# Minibinder design against a bacterial DUF1801 domain-containing protein

Target sequence: MQRKLDSPEAYRKAVPEHQKELFEKVRAAIFEAVPEIEEINEFGMLGYPGLANLAAQKHHVSLYVLPEILAKHKDRFPGTSCGKSCLRFKKADQADSEKLVKLLKEVRKTRLARE

Starting binder sequence: SNFDDDLDEEMIIIFEEFLQDEYEDMLEDGPDEREFLDFMEEFAEEFRGYSPRIYRLFVHMIDEFYLEFMELRRRRN

Backbone model:
């Protein structure tokens, strides 16, 4: 876990080499969905306030999102472990960019409507 | 409302699930007790910046992880 890193850039640099392609693919989908989103270090993860959290974990890259929206999209990521709030990707081809962007835009829309 | 103005309920769910995932990954490494305590301390320090209710919630999770860890070690001996 990368709890006390100085910046999101430092977090990205510390991602294990074998996960970098996958990690950056998921991260790119976040910025494609919401180009203006803020990126911070949060709770041992990268945080995107009101949208998502992204983590490089030992065996997978995990995207954490609003549980109610995830429930609507989980069947669109076959072969991917799905928790209550997360998608756990092991390979870049599991992290379909178009499907991720669709999910993330719905999360953003839902969160903004609640503000 | 509650004393949870640091995190909304959905963020609590996210952070709890992340912490559970980190714990399970840690267990797979076969840690000794010192390694496990270092893991716990790292997260406890992260929790100190939240409200007392959020802090107690995550400390409770960490305590449950410790009890499970110690029980698993006992059964292996």
């Amino acid at each position: 876990m990368q709890r006390k890193l100085d910046s999101p850039e430092a977090y990205r640099k510390a991602v294990p080499e074998h996960q970098k392609e996958l990690f950056e693919k998921v991260r790119a989908a976040i910025f494609e969905a919401v180009p203006e989103i803020e990126e911070i270090n949060e709770f041992g993860m990268l945080g995107y306030p009101g949208l998502a959290n992204l983590a490089a974990q030992k065996h997978h890259v995990s995207l954490y999102v609003l549980p109610e929206i995830l429930a609507k999209h989980k069947d669109r990521f076959p072969g991917t472990s799905c928790g209550k709030s997360c998608l756990r990707f092991k390979k870049a081809d599991q992290a379909d960019s178009e499907k991720l962007v669709k999910l993330l835009k719905e999360v953003r829309k839902t969160r903004l409507a609640r503000e | 409302s509650n004393f949870d103005d640091d995190l909304d309920e959905e963020m609590i769910i996210i952070f709890e699930e992340f912490l559970q995932d980190e714990y399970e990954d840690m267990l797979e490494d076969g840690p000794d007790e010192r390694e496990f305590l270092d893991f716990m301390e790292e997260f406890a320090e992260e929790f100190r910046g939240y409200s007392p209710r959020i802090y107690r919630l995550f400390v409770h999770m960490i305590d449950e992880f410790y009890l499970e860890f110690m029980e698993l070690r006992r059964r292996r001996n």

All structures and binding outcomes here are computed predictions rather than measurements.

1. The first variant makes the binder substitutions I14->T, E22->Y, F43->Y and Y50->R, and is predicted to bind worse than the starting design, which remains the running best. In helix 1, T14 trades the target's V65 for M45 and N53, and Y22 gives up a hydrogen bond to target Q57. In helix 2, Y43 reaches target R3 and F43, but R50 loses its predecessor's packing against that phenylalanine. The losses may outweigh the gains.

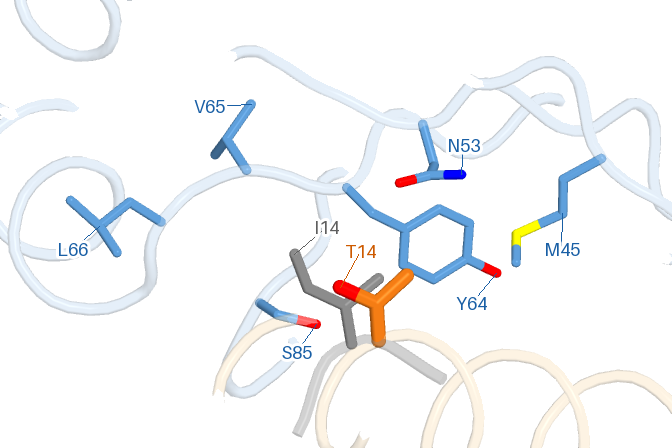
I14->T near target M45, N53, Y64 and V65, with the old side chain gray, the new one orange and target residues blue. In every panel, a dashed line is a polar contact in that particular model; the text goes by what most predictions agree on, which may be fewer bonds.

2. With F18->Y and E22->R in helix 1, the binder comes out behind in the prediction. F18 lies against the target's F43, G44, M45, A55, Q57 and Y64. Tyrosine keeps much of this packing and hydrogen-bonds to the F43 backbone. R22 rests on target Q57 without the glutamate's hydrogen bond, a plausible cost.

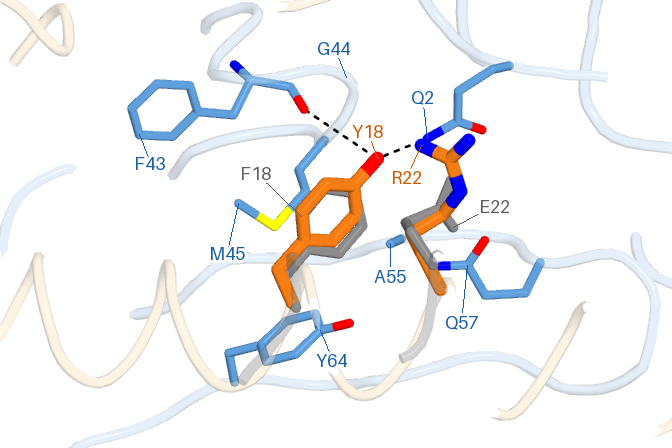
F18->Y and E22->R near target F43, M45, Q57 and Y64.

3. Combining I14->M, D21->Q, F43->V and F47->V is computed to be favorable, and this variant becomes the running best. In helix 1, the flexible M14 keeps target Y64 and V65 and also reaches S85. Q21 exchanges a hydrogen bond to target Y64 and a salt bridge to R88 for packing on Q57 and H60. Neither helix 2 valine makes steady target contact. The new packing may help, but no substitution is tested alone.

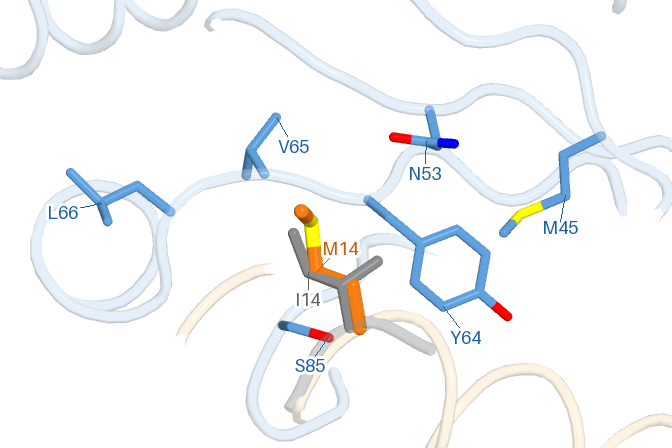
I14->M near target Y64, V65 and S85.

4. The helix 1 pair F15->Q and E22->W is predicted to bind much more weakly than the running best. Q15 still touches target F43 but loses M45, a nonpolar neighbor that probably suits a ring better than an amide. W22 lies against the target's M1 and Q2 and no longer hydrogen-bonds to Q57.

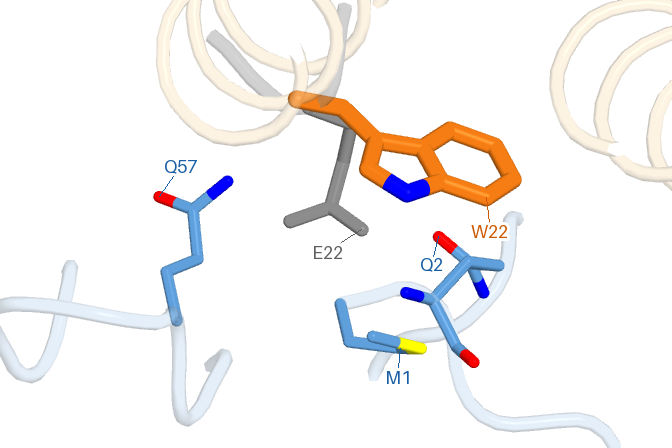
E22->W near target M1, Q2 and Q57.

5. E10->A, F15->Y, E22->Y and E28->L, all in helix 1, put the binder far behind in the prediction. Y15 preserves packing on target F43 and M45, while Y22 turns from Q57 to Q2. A10 loses the salt bridge to target R114, and L28 loses both the salt bridge to K58 and the hydrogen bond to H59. Removing acids that face basic residues is a likely cause.

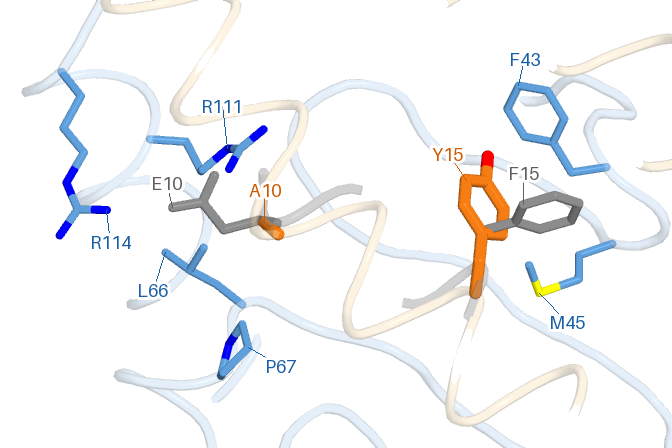
E10->A and F15->Y near target F43, M45, L66 and R114.

6. A variant with E10->D, I13->Y, D25->Q and D29->W in helix 1 is computed to be strongly unfavorable. D10 pairs with target R111 as well as R114, Y13 packs on K84 as isoleucine did, and Q25 adds hydrogen bonds to H60 and the K58 backbone. W29 replaces a salt bridge to target K58 with packing. Losing two negative charges beside that lysine may matter more than the added bonds.

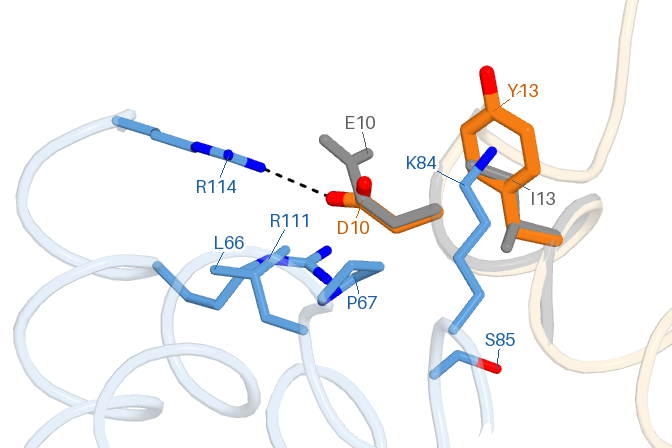
E10->D and I13->Y near target L66, K84, R111 and R114.

7. D25->K in helix 1 and E45->Q in helix 2 are together predicted to bind far worse. The complex cannot be modelled reliably, so the new contacts are unknown. In the running best, E45 has no steady partner, whereas D25 lies against target K58. Repulsion between the two lysines is a reasonable guess.

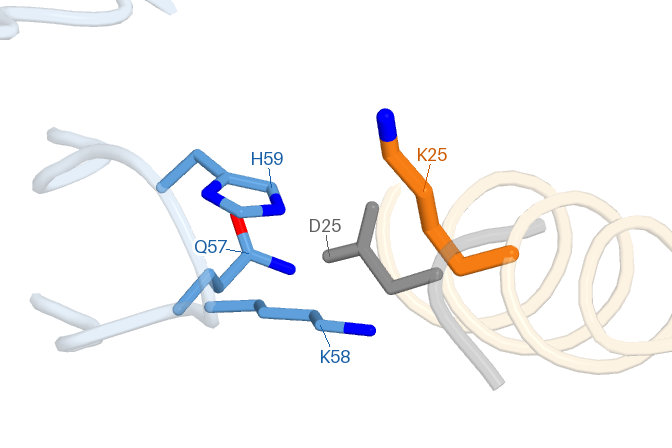
D25->K near target Q57, K58 and H59.

8. The prediction puts E10->I with Q21->G, both in helix 1, behind the running best. I10 keeps contact with target L66 but loses P67 and the salt bridge to R114. G21 has no side chain to lay against target Q57 and H60, and glycine also tends to destabilize helices.

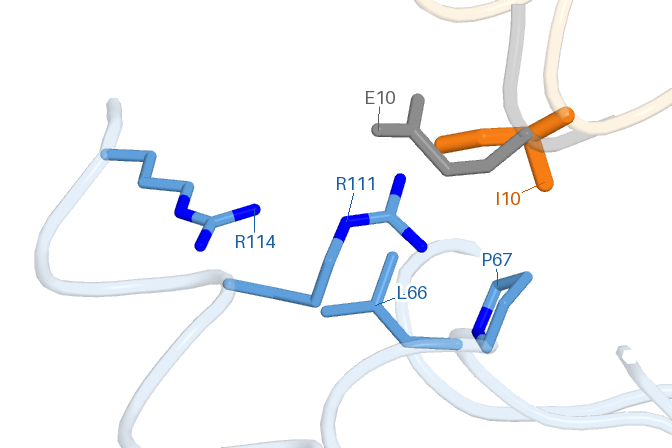
E10->I near target L66, P67, R111 and R114.

9. Introducing D8->N, E22->P, E28->R and E46->L is predicted to weaken binding greatly. N8, in the N-terminal loop, loses the salt bridge to target R111. In helix 1, P22 gives up the bond to Q57 and may kink the backbone, while R28 loses its predecessor's pairing with K58 and H59. In helix 2, L46 cannot hydrogen-bond to the target's F43 backbone. Any of these could contribute.

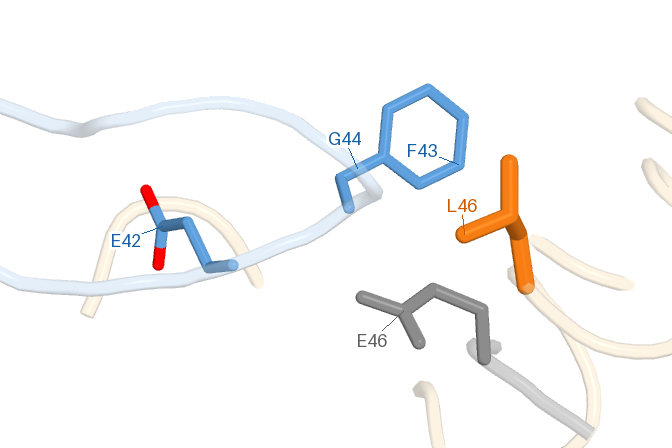
E46->L near target E42, F43 and G44.

10. With D6->R and E10->D, the binder is predicted to bind more tightly, and both are carried forward in the new running best. In the N-terminal loop, D6 had no steady partner, but R6 forms a salt bridge with target E42 and packs on P49. Nearby, binder F3 settles against target E42 and F43. D10 retains the glutamate's contacts with target L66, P67 and R114, so the loop's new attachment is the likelier source of the gain.

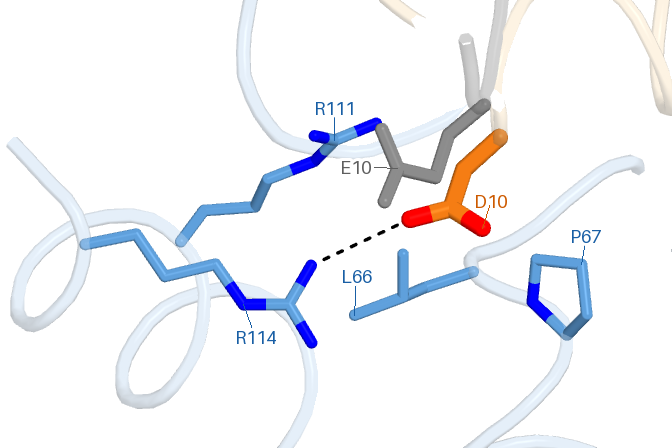
E10->D near target L66, P67, R111 and R114.

11. P31->V, in the loop after helix 1, and H60->K, in helix 3, are computed to be unfavorable as a pair. Neither position has steady target contact before or after. Binder F3 loses its packing and R6 its salt bridge to target E42, but the contacts do not show why distant substitutions would cause this.

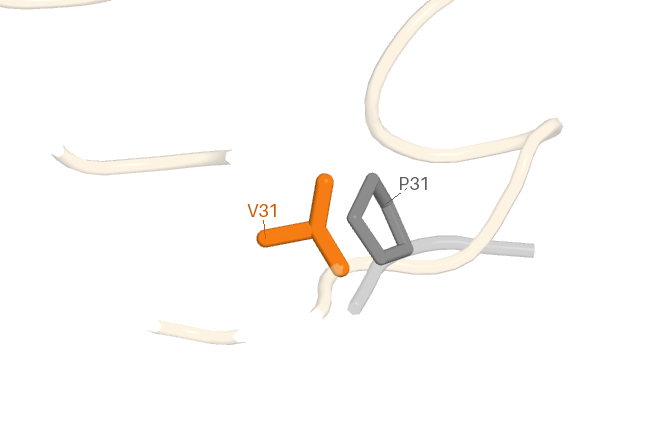
P31->V, with no target residue close enough to be drawn.

12. The variant carrying M26->A in helix 1 and L67->A in helix 3 is predicted to bind worse. These positions also lack steady target contact in either form. The F3 packing and R6 salt bridge disappear again, and R6 now lies near the like-charged target R114. Shrinking two hydrophobic side chains may loosen the binder's own fold.

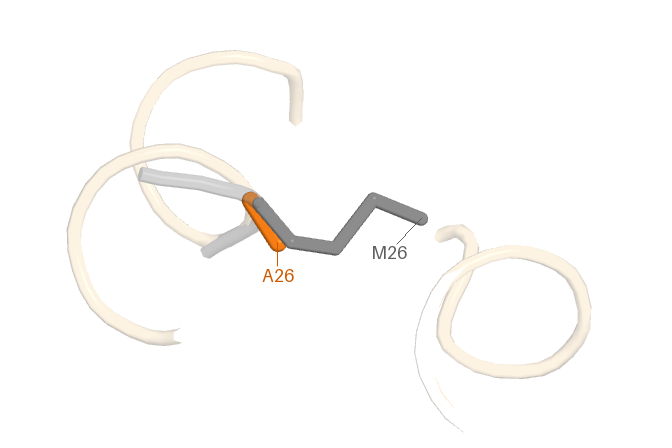
M26->A, with no target residue close enough to be drawn.

13. E17->K and Q21->S in helix 1 come out far behind in the prediction, with no dependable placement on the target. In the running best, E17 hydrogen-bonds to the target's K84 and S85 backbone and the S85 side chain, and forms a salt bridge with R88. Lysine cannot accept hydrogen bonds in its place and would probably repel R88. Serine may also be too short for Q21's packing on target Q57 and H60.

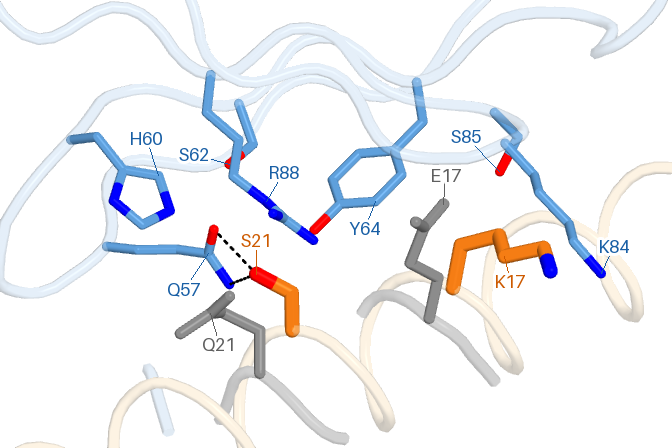
E17->K and Q21->S near target Q57, H60, K84, S85 and R88.

14. Predicted binding is much weaker with D8->R in the N-terminal loop and E46->D in helix 2. R8 loses the salt bridge to target R111, and the F3 packing and R6 salt bridge go too. D46 still touches target F43 but loses M1 and the hydrogen bond to the F43 backbone, suggesting that length matters here as well as chemistry.

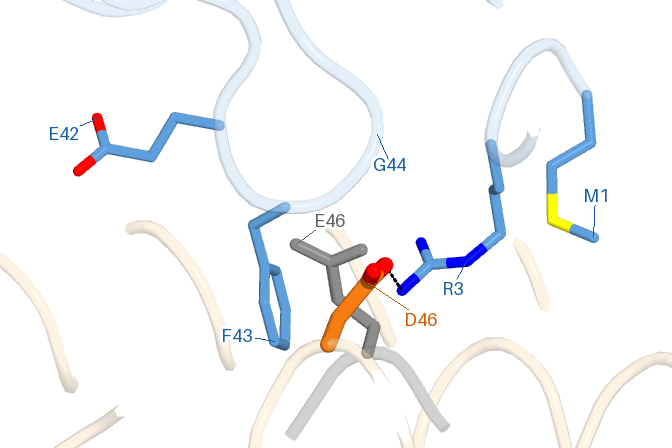
E46->D near target M1, F43 and G44.

15. R6->Y in the loop, together with E17->G, E22->D and E28->Y in helix 1, is computed to be highly unfavorable. No trustworthy complex emerges. The substitutions remove the charges that paired with target E42, R88 and K58, and shorten the side chain that reached M1 and Q57. Losing E17 is a leading suspect, though its share cannot be separated.

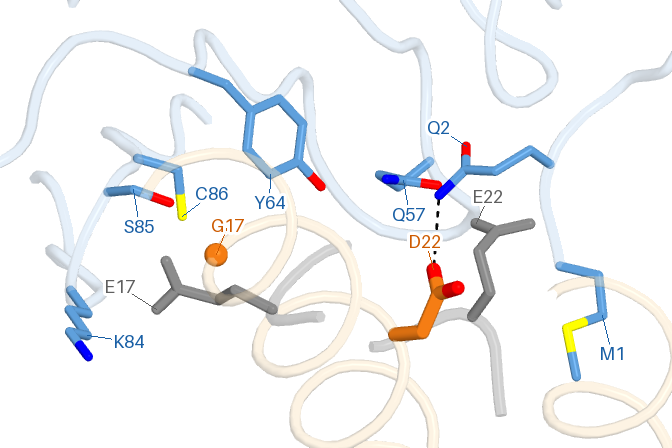
E17->G and E22->D near target M1, Q57, K84 and S85.

16. S1->N at the N-terminus and F18->Y in helix 1 come out about level in the prediction, and the running best is kept. Position 1 has no steady target contact either way. Y18 keeps nearly all the phenylalanine's packing, reaches target M1 and hydrogen-bonds to the G44 backbone. The hydroxyl seems tolerated, which points toward E22->R as the cost in variant 2, although the backgrounds differ.

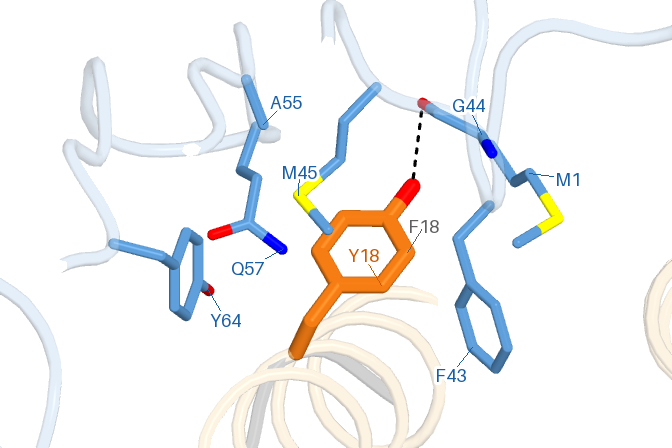
F18->Y near target M1, F43, G44, M45 and Y64.

The overall best is variant 10, which carries D6->R, E10->D, I14->M, D21->Q, F43->V and F47->V. It is predicted to bind better than the starting design, and its interface is modelled with confidence.

Final binder sequence: SNFDDRLDEDMIIMFEEFLQQEYEDMLEDGPDEREFLDFMEEVAEEVRGYSPRIYRLFVHMIDEFYLEFMELRRRRN

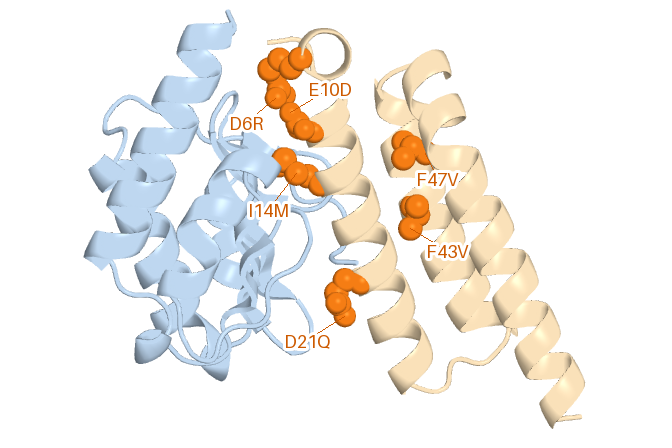
The whole final complex, with the target pale blue, the binder pale orange and side chains that differ from the start as orange spheres.

The predictions favor a binder whose first helix lays nonpolar side chains across the target's F43, M45 and Y64: methionine at 14, phenylalanine at 15, and phenylalanine or tyrosine at 18. Binder F3, V47, Y50 and F58 add packing on target F43.

Around this center, they favor matched charges and hydrogen bonds. Binder E17 fits the target's K84, S85 and R88. Acids at 8 and 10 meet R111 and R114, with either aspartate or glutamate serving at 10, and acids at 25, 28 and 29 face K58. Glutamates at 22 and 46 reach target Q57 and the F43 backbone, respectively. Glutamine suits position 21, and arginine at 6 complements the target's acidic E42.

The predictions disfavor removing or reversing the acids at 8, 10, 17, 22, 25, 28, 29 and 46, putting glycine or proline in helix 1, and trimming hydrophobic residues such as M26 and L67. Because every variant combines substitutions, these preferences for individual positions remain inferences.